User: The target is carbon monoxide dehydrogenase from an unclassified Bradyrhizobium, possibly just one domain of it.

Target sequence: MKIHNEFSVPVQPAEAWTMLNDIPRVARCAPGAKLLEQSEDGTYAGTISVRLGPVLLNFKGKLIYKEVDEANHRVAAEASGSETKARGTAQANVVFALVSAPEGTRVLVDTDVQLAGSIAQYGRGAALIQNTAQVIMNEFARNFAAQLGPQDGAEGEAQDPAKPISGLKVLFHGVRNTIKG

Starting minibinder, 69 residues: SRAESIMEIMEIQLEKVENGDLDPEEALEDIRGGREDNRASGSDEEIERIMAFFHEKYEKIAAARRARA

In silico complex, binder last:
């Protein structure tokens, strides 16, 4: 499954690049993530907790930056992990690239996620997976900006996805009828 | 929408619990956590109603299985 995310940071691309290649810093910005170990081959071991609706998934896995293109400010990374209650496995190929923007730097993130085992059935809920990834990315961006300090006031610009909304009342009535039958 | 997507996941999870492919006690643990997180995150009422409905379904299945043990 393919996911695209974008966020902005209020620093020039060279500074953003340095920060985004500091994997311990990146891990502190990711909600639910813990960095456990760095191997000499550049592999980082860690855990991440991801809530997918009511389901809390706890992964233990690895991350490595496979390709680092300094000239184009582009990274290709691989991540893989097993869910701790043996509900399945996940693998992700992540590409992020930095481009100059009026607000500083825009970060473009493309992720290809492969799920296997029992959790692969959640693929029917692809929109929830995509929305969850966007929420995680927005919180990452907020945490990342907070590390820059008070020099611009761009921190706290949350991409607040439109809140799930009173306009869904019609849908709830349909769900209630189906669920109660 | 987010509420629609959550409902689709919970329908899949319920089917797995009913088919024996997912432990109903595990589904209960997950949904209790999800409801607490929703309360901590602004208490979306539509999501809470969806979660409460499926929580009741999982409880009935879990109770029935405990009674057979």
């Amino acid at each position: 499954m393919k996911i695209h995310n974008e966020f902005s940071v209020p620093v020039q691309p060279a500074e953003a690049w340095t920060m985004l290649n500091d994997i311990p810093r990146v891990a502190r910005c990711a909600p639910g993530a813990k960095l456990l170990e760095q191997s000499e081959d550049g592999t980082y071991a860690g855990t991440i907790s991801v809530r997918l609706g009511p389901v809390l998934l706890n992964f233990k896995g690895k991350l490595i930056y496979k390709e680092v293109d300094e000239a184009n400010h582009r990274v290709a990374a691989e991540a893989s992990g097993s869910e701790t209650k043996a509900r399945g496995t996940a693998q992700a190929n992540v590409v992020f690239a930095l481009v100059s923007a009026p607000e500083g730097t825009r970060v473009l993130v493309d992720t290809d996620v492969q799920l296997a085992g029992s959790i692969a059935q959640y693929g029917r809920g692809a929109a929830l997976i995509q929305n969850t990834a966007q929420v995680i990315m927005n919180e990452f961006a907020r945490n990342f900006a907070a590390q820059l300090g008070p020099q611009d006031g761009a921190e706290g610009e949350a991409q607040d996805p439109a809140k799930p909304i009173s306009g869904l009342k019609v849908l709830f009535h349909g769900v209630r009828n189906t669920i109660k039958g | 929408s987010r509420a629609e997507s959550i409902m689709e996941i919970m329908e899949i999870q319920l089917e797995k619990v009913e088919n024996g492919d997912l432990d109903p006690e595990e589904a209960l643990e997950d949904i209790r956590g999800g409801r607490e997180d929703n309360r901590a995150s602004g208490s979306d009422e539509e999501i809470e109603r969806i979660m409460a409905f499926f929580h009741e379904k999982y409880e009935k299945i879990a109770a029935a299985r405990r009674a057979r043990a």

How does this design sit on the target?

Expert: The structures and all changes in binding here are computed, not measured. The binder has three helices. The first lays Ser5, Ile6, Ile9 and Ile12 against the target's largely helical stretch from Gln121 to Leu128, while Lys16 hydrogen-bonds to the backbone of target Ser118. Binder Met10, Ile31 and Met51, one from each helix, gather around Pro54 in a target loop. On the second helix, Asp30 and Asp37 form salt bridges with target Arg87 and Arg51, respectively.

User: With I12M and F54L, would the binder hold the target more firmly?

Expert: No, less firmly, by prediction. Binder Ile12 normally rests against target Gln121, Tyr122 and Arg124, while Phe54, on the third helix, makes no lasting target contact. The variant has no reliably modelled placement, so contacts cannot show which mutation matters. The starting design remains the current lead.

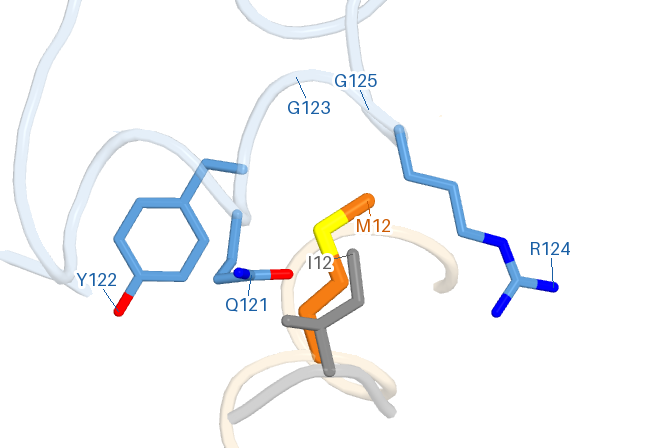
I12M is overlaid on the earlier pose, with the old side chain gray, the new one orange and target residues, including Gln121, Tyr122 and Arg124, blue. Each close-up shows one of several predicted models, with close polar atoms joined by dashes; only those that persist from model to model count as bonds in the text.

User: What would you expect E8M and E46Y to do to binding, if anything?

Expert: Probably nothing: predicted binding is about level, so neither is kept. Binder Glu8 grazes target Arg124 and Gly125, Met8 grazes only the glycine, and position 46 stays off the interface. The binder shifts, bringing its Ser41 against target Leu168 and Phe172 but parting its Ile9 from target Leu128, changes that may cancel out.

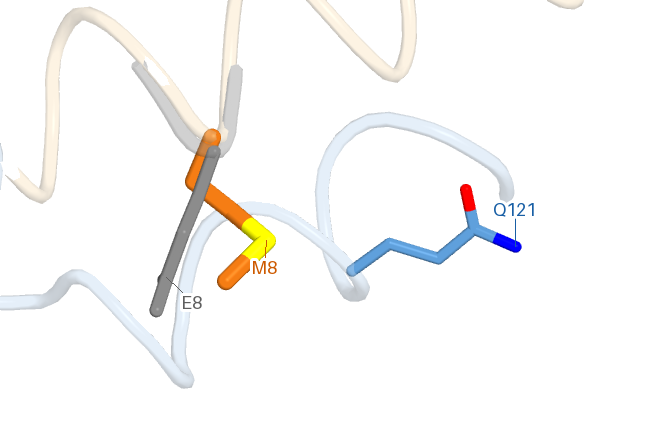
E8M appears near target Gln121, with the old binder superimposed on the new pose.

User: Could S5K with F54K boost affinity?

Expert: No, the pair is predicted to reduce it and is dropped. Binder Ser5 originally touches target Leu128, and no dependable pose emerges afterward. Lysine might suit that nonpolar neighbor poorly, or a charge replacing binder Phe54 might unsettle the fold.

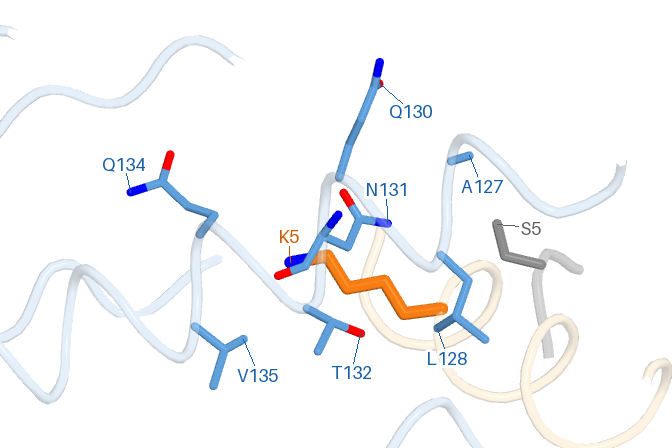
S5K is placed on the earlier pose near target Leu128, Asn131 and Thr132.

User: Would E4D and F54T give a firmer hold?

Expert: No, the computed hold is looser, and the current lead stands. Neither original residue steadily touches the target, and the variant's placement is uncertain. Leucine, lysine and threonine at binder position 54 all accompany losses, suggesting that Phe54 supports the helical bundle, though each comes with a second mutation.

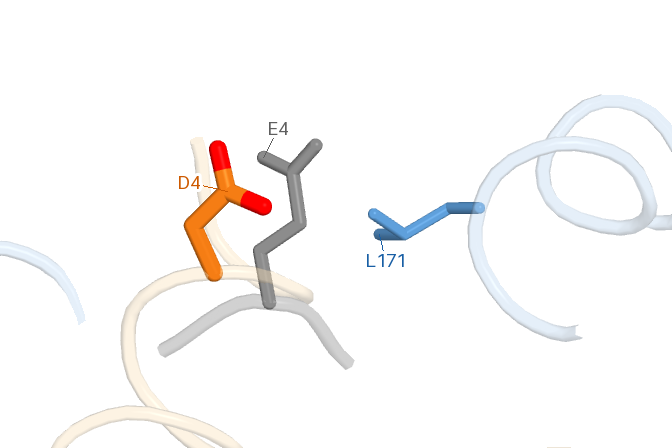
E4D is shown on the earlier pose with target Leu171.

User: How would you expect M10Y and E46Y to affect binding?

Expert: They probably weaken it, according to the prediction, and are discarded. Binder Met10 sits against target Pro54, and the variant finds no convincing pose. Since E46Y also appears in a neutral variant, M10Y is the likelier cause, perhaps because a rigid ring fits beside the proline less easily than flexible methionine.

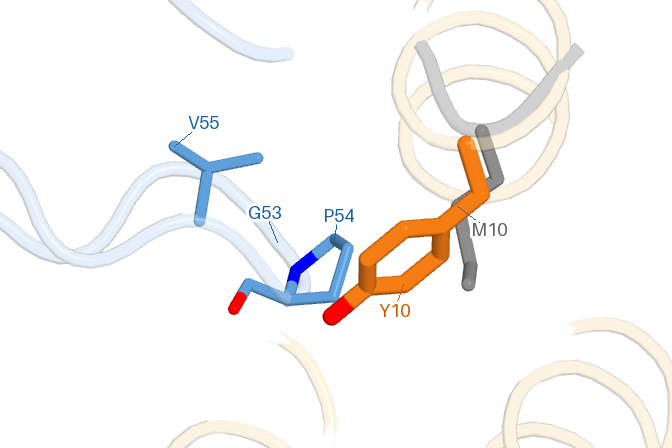
M10Y is overlaid on the earlier pose beside target Gly53, Pro54 and Val55.

User: Could E8L and D37R raise affinity?

Expert: Yes, predicted binding improves, making this variant the current lead. Binder Leu8 brushes target Arg124 and Leu128, where glutamate brushed Arg124 and Gly125. Binder Arg37 lies against target Arg51, replacing a salt bridge with like charges, which hardly explains a gain. The shifted pose may: binder Gln13 now hydrogen-bonds to target Tyr122, and binder Glu15 pairs with target Arg124, although binder Ile6, Ile9 and Glu26 lose some packing.

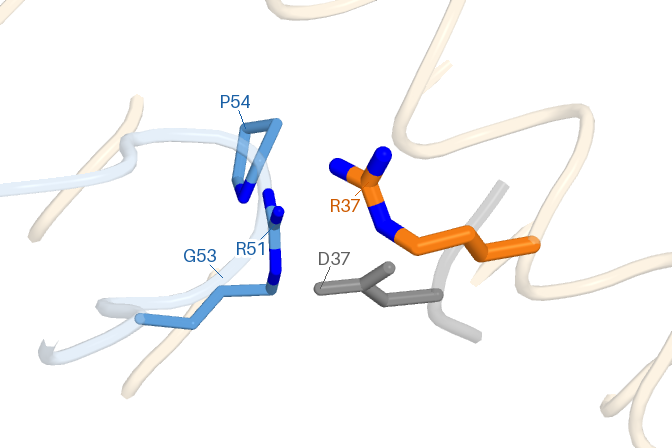
D37R is shown with target Arg51, Gly53 and Pro54.

User: With I9L and E26D added, would the binder grip more tightly?

Expert: Yes, the modelled grip is tighter, and both carry forward. Binder Leu9 keeps isoleucine's contacts with target Leu52, Val55 and Leu128 and adds Tyr122, so it may fill this hydrophobic patch better. Binder Asp26 rests on target Lys85, giving up glutamate's salt bridges to Lys85 and Arg87. Elsewhere, binder Ile6 reaches target Pro54, and binder Lys16 gains contacts with target Ser118 and Tyr122. The mutations' contributions cannot be separated.

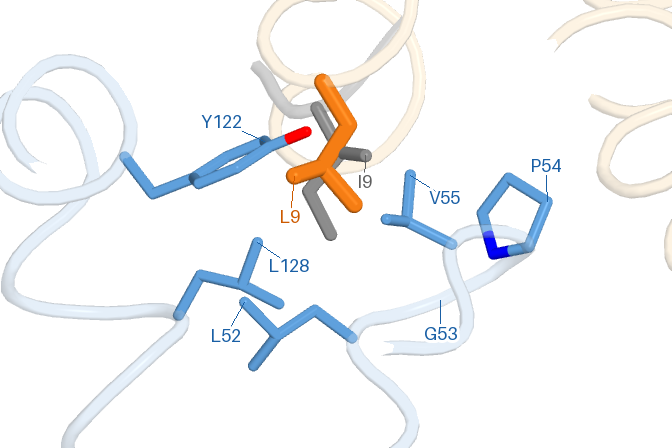
I9L appears among target Leu52, Val55, Tyr122 and Leu128.

User: What should I expect from I12L and D21H?

Expert: Much weaker predicted binding, so the current lead stays. Binder Ile12 lies against target Gln121, Tyr122 and Arg124, and Asp21, in a binder loop, skims target Ser118. Altered branching or a bulkier loop residue could spoil the fit, but there is no trustworthy pose to check.

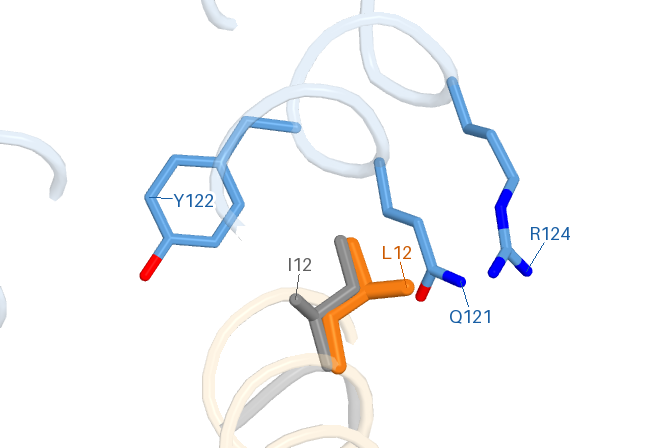
I12L is shown beside target Gln121, Tyr122 and Arg124.

User: Could K16S and D30K strengthen binding?

Expert: No, computed binding falls sharply, with no clear placement, and neither is retained. Binder Lys16 hydrogen-bonds to target Ser118 and leans on Tyr122, which serine may be too short to do. Binder Asp30 touches target Val55, and lysine there could be repelled by the target's nearby Lys85 and Arg87.

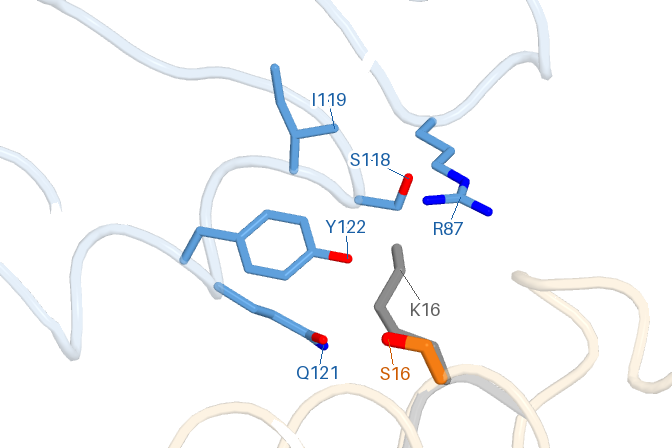
K16S is set on the earlier pose near target Ser118, Gln121 and Tyr122.

User: Would a variant with E15D and A69Q hold on more firmly?

Expert: Yes, more firmly in the prediction, and it becomes the current lead. Binder position 15 trades a salt bridge with target Arg124 for a hydrogen bond to target Gln121. The binder's terminal residue 69 makes no steady contact either way, so the shorter acid is a plausible explanation, though it is not tested alone.

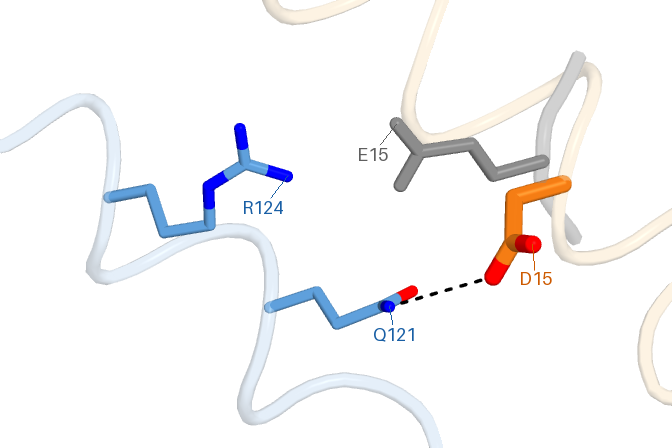
E15D is shown with target Gln121 and Arg124.

User: What effect, if any, would I6V and G34M have?

Expert: They are expected to weaken binding greatly and are left behind. Binder Ile6 presses on target Pro54, which binder Gly34 only just reaches. The variant has no settled pose, but valine may leave a gap, while methionine may crowd a spot where glycine leaves room.

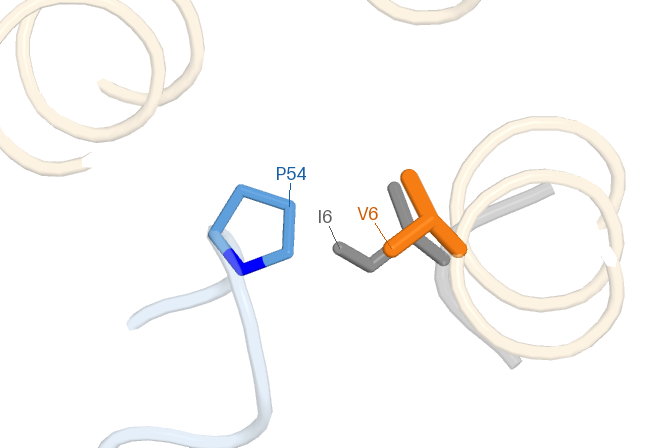
I6V is overlaid on the earlier pose next to target Pro54.

User: Could L22M and D26Y improve affinity?

Expert: No, predicted affinity drops steeply, leaving the current lead unchanged. Leu22 in the binder's loop and Asp26 on its second helix both touch target Lys85. Replacing a small acid with a large ring beside that lysine may be costly, although the new contacts cannot be modelled reliably.

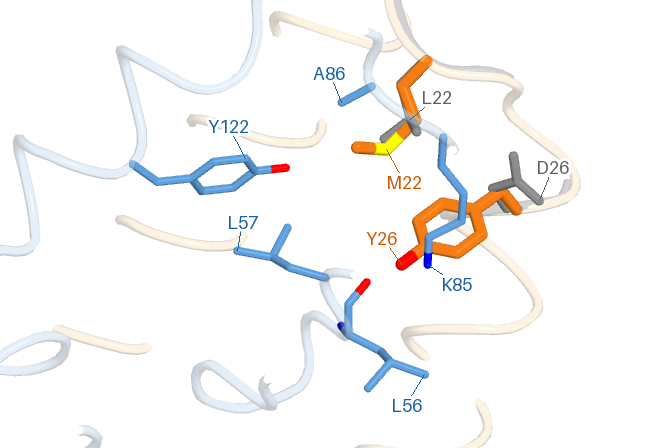
D26Y and L22M are placed on the earlier pose near target Leu56, Lys85 and Ala86.

User: With K16I and M51L, would the hold be firmer?

Expert: Yes, far firmer by prediction, and this variant takes over as the current lead. Binder Ile16 nestles against target Ser118 and Tyr122, giving up lysine's hydrogen bonds to Ser118 and Gln121. Binder Leu51 sits against target Pro54, which methionine only grazes in the previous lead. Binder Asp30 also reaches target Leu56, while binder Gln13 loses its hydrogen bond to target Tyr122. Snugger nonpolar packing at either mutated site may outweigh the lost bonds.

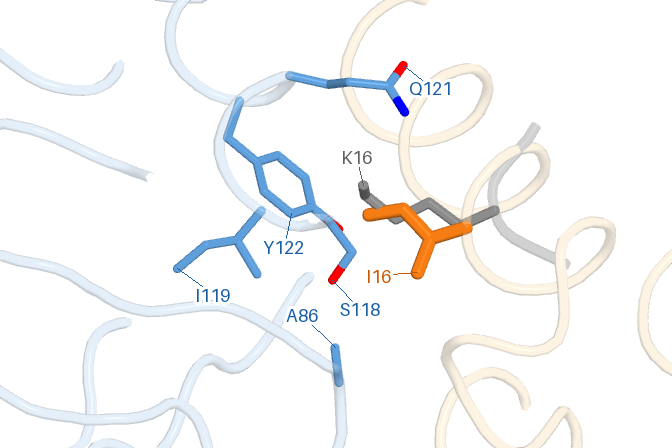
K16I appears with target Ser118, Ile119, Gln121 and Tyr122.

User: What would you expect of L9F and D30E?

Expert: Probably much weaker binding, as computed, so neither stays. Binder Phe9 meets the same target residues as leucine, Leu52, Tyr122 and Leu128, but the pose shifts and binder Leu8 leaves target Arg124. Binder Glu30 pairs with target Arg87, losing aspartate's packing on Val55 and Leu56, its hydrogen bond to the Leu56 backbone and its salt bridge with Lys85. Either larger side chain could be displacing the binder.

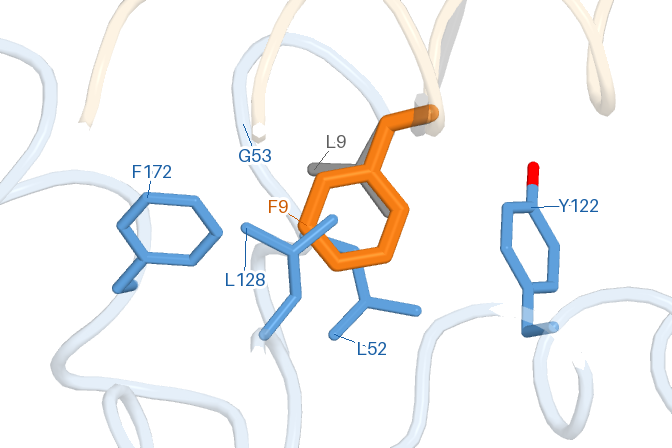
L9F is shown near target Leu52, Tyr122 and Leu128, with the old binder fitted to the new pose.

User: Could D30L and R37E boost binding?

Expert: No, they are predicted to reduce it severely and are set aside. Binder Glu37 could in principle attract target Arg51, unlike arginine, but no credible pose results. Leucine cannot reproduce binder Asp30's polar bonds to target Leu56 and Lys85, which may be the greater effect.

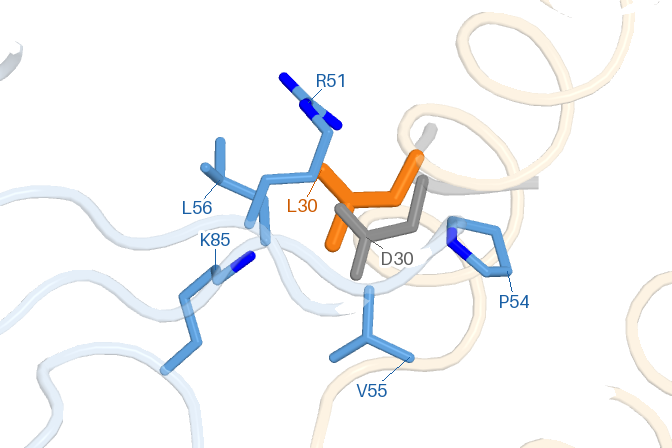
D30L is laid over the earlier pose near target Val55, Leu56 and Lys85.

User: Would L8Y and R37K make the binder cling more tightly?

Expert: No, far less tightly in the model, so the current lead holds. Binder Tyr8 touches target Arg124 as leucine does, while binder Lys37 merely skims target Arg51, Ser166 and Leu168, losing arginine's packing on Arg51. Binder Asp21 gains a hydrogen bond to target Ser118, but binder Gln13 and Leu22 part from target Val55 and Ala86. These scattered losses may add up.

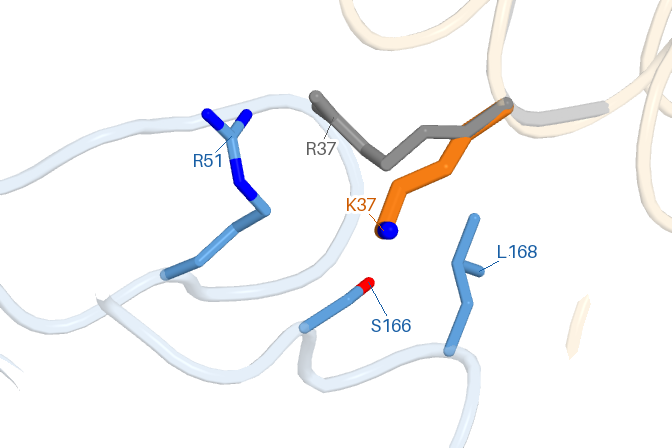
R37K appears with target Arg51, Ser166 and Leu168, the old binder overlaid on the new pose.

User: How are I12Y and I16H likely to change binding?

Expert: They are expected to weaken it markedly and are not adopted. Both binder isoleucines lie against target Tyr122, with Ile12 also meeting target Gln121 and Arg124, and Ile16 target Ser118. Flat, more polar rings may fit this surface poorly, though the variant's placement is unresolved.

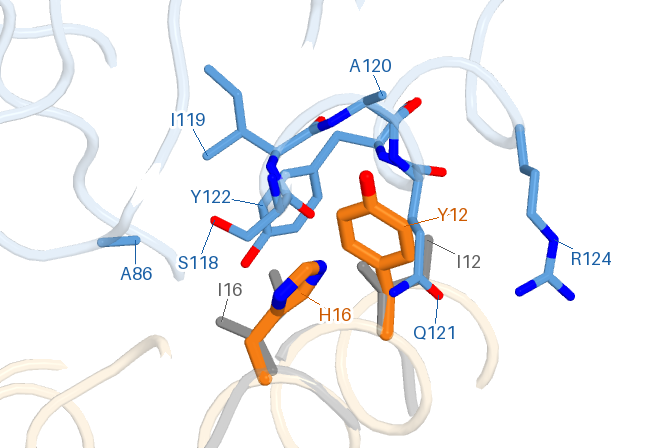
I12Y and I16H are set on the earlier pose beside target Ser118, Gln121, Tyr122 and Arg124.

User: Could L8Y paired with I16H increase affinity?

Expert: No, predicted affinity is far lower, and the current lead is kept. Binder Tyr8 swaps packing on target Arg124 for a hydrogen bond to the target's Gln121 backbone. Binder His16 still touches target Ser118 and bonds to Gln121, but leaves Tyr122. The binder's loop loses packing on target Ser118, Lys85 and Ala86 while gaining Arg87. New hydrogen bonds seem a poor substitute for that packing, though neither mutation is isolated.

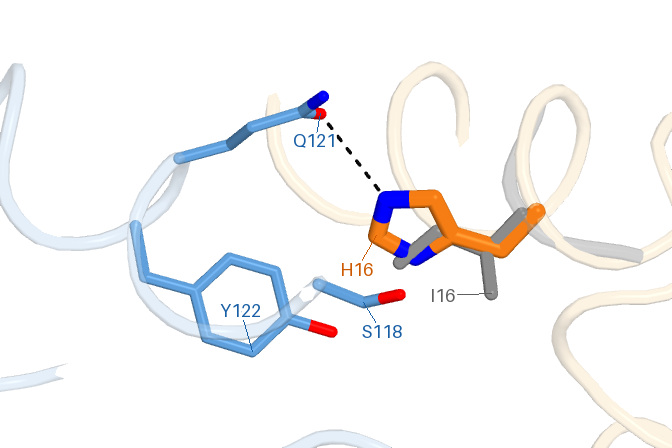
I16H is shown with target Ser118, Gln121 and Tyr122, the old binder aligned to the new pose.

User: Which design comes out best overall?

Expert: The one carrying E8L, I9L, E15D, K16I, E26D, D37R, M51L and A69Q. It is predicted to bind far better than the start, with a confidently modelled interface.

Final sequence: SRAESIMLLMEIQLDIVENGDLDPEDALEDIRGGRERNRASGSDEEIERILAFFHEKYEKIAAARRARQ

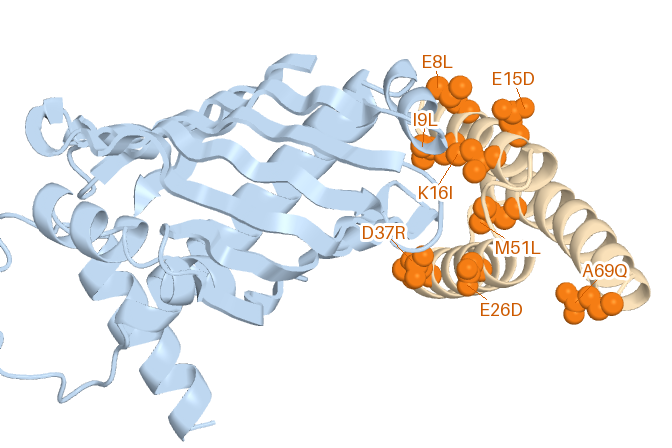
The whole final complex shows the target in pale blue and the binder in pale orange, with side chains that differ from the start as orange spheres.

User: What does this target want from a binder?

Expert: The mutations come in pairs, so individual preferences are inferences. The predictions favor an aliphatic face on the binder's first helix: Leu9 against target Leu52, Tyr122 and Leu128, and Leu8, Ile12 and Ile16 along the target's Ser118 to Arg124 stretch. They also favor enclosing target Pro54 with nonpolar side chains, here binder Ile6, Met10 and Leu51.

Short acids suit the polar contacts: binder Asp15 by target Gln121, Asp26 by target Lys85, and Asp30 linking that lysine with the target's Leu56 backbone. Binder Arg37 is tolerated against target Arg51 despite its charge.

The predictions disfavor variants that put aromatic rings at binder positions 8, 9, 10, 12, 16 or 26, or that replace Ile12 or Asp30, even conservatively. They also favor keeping binder Phe54, which may support the fold without touching the target.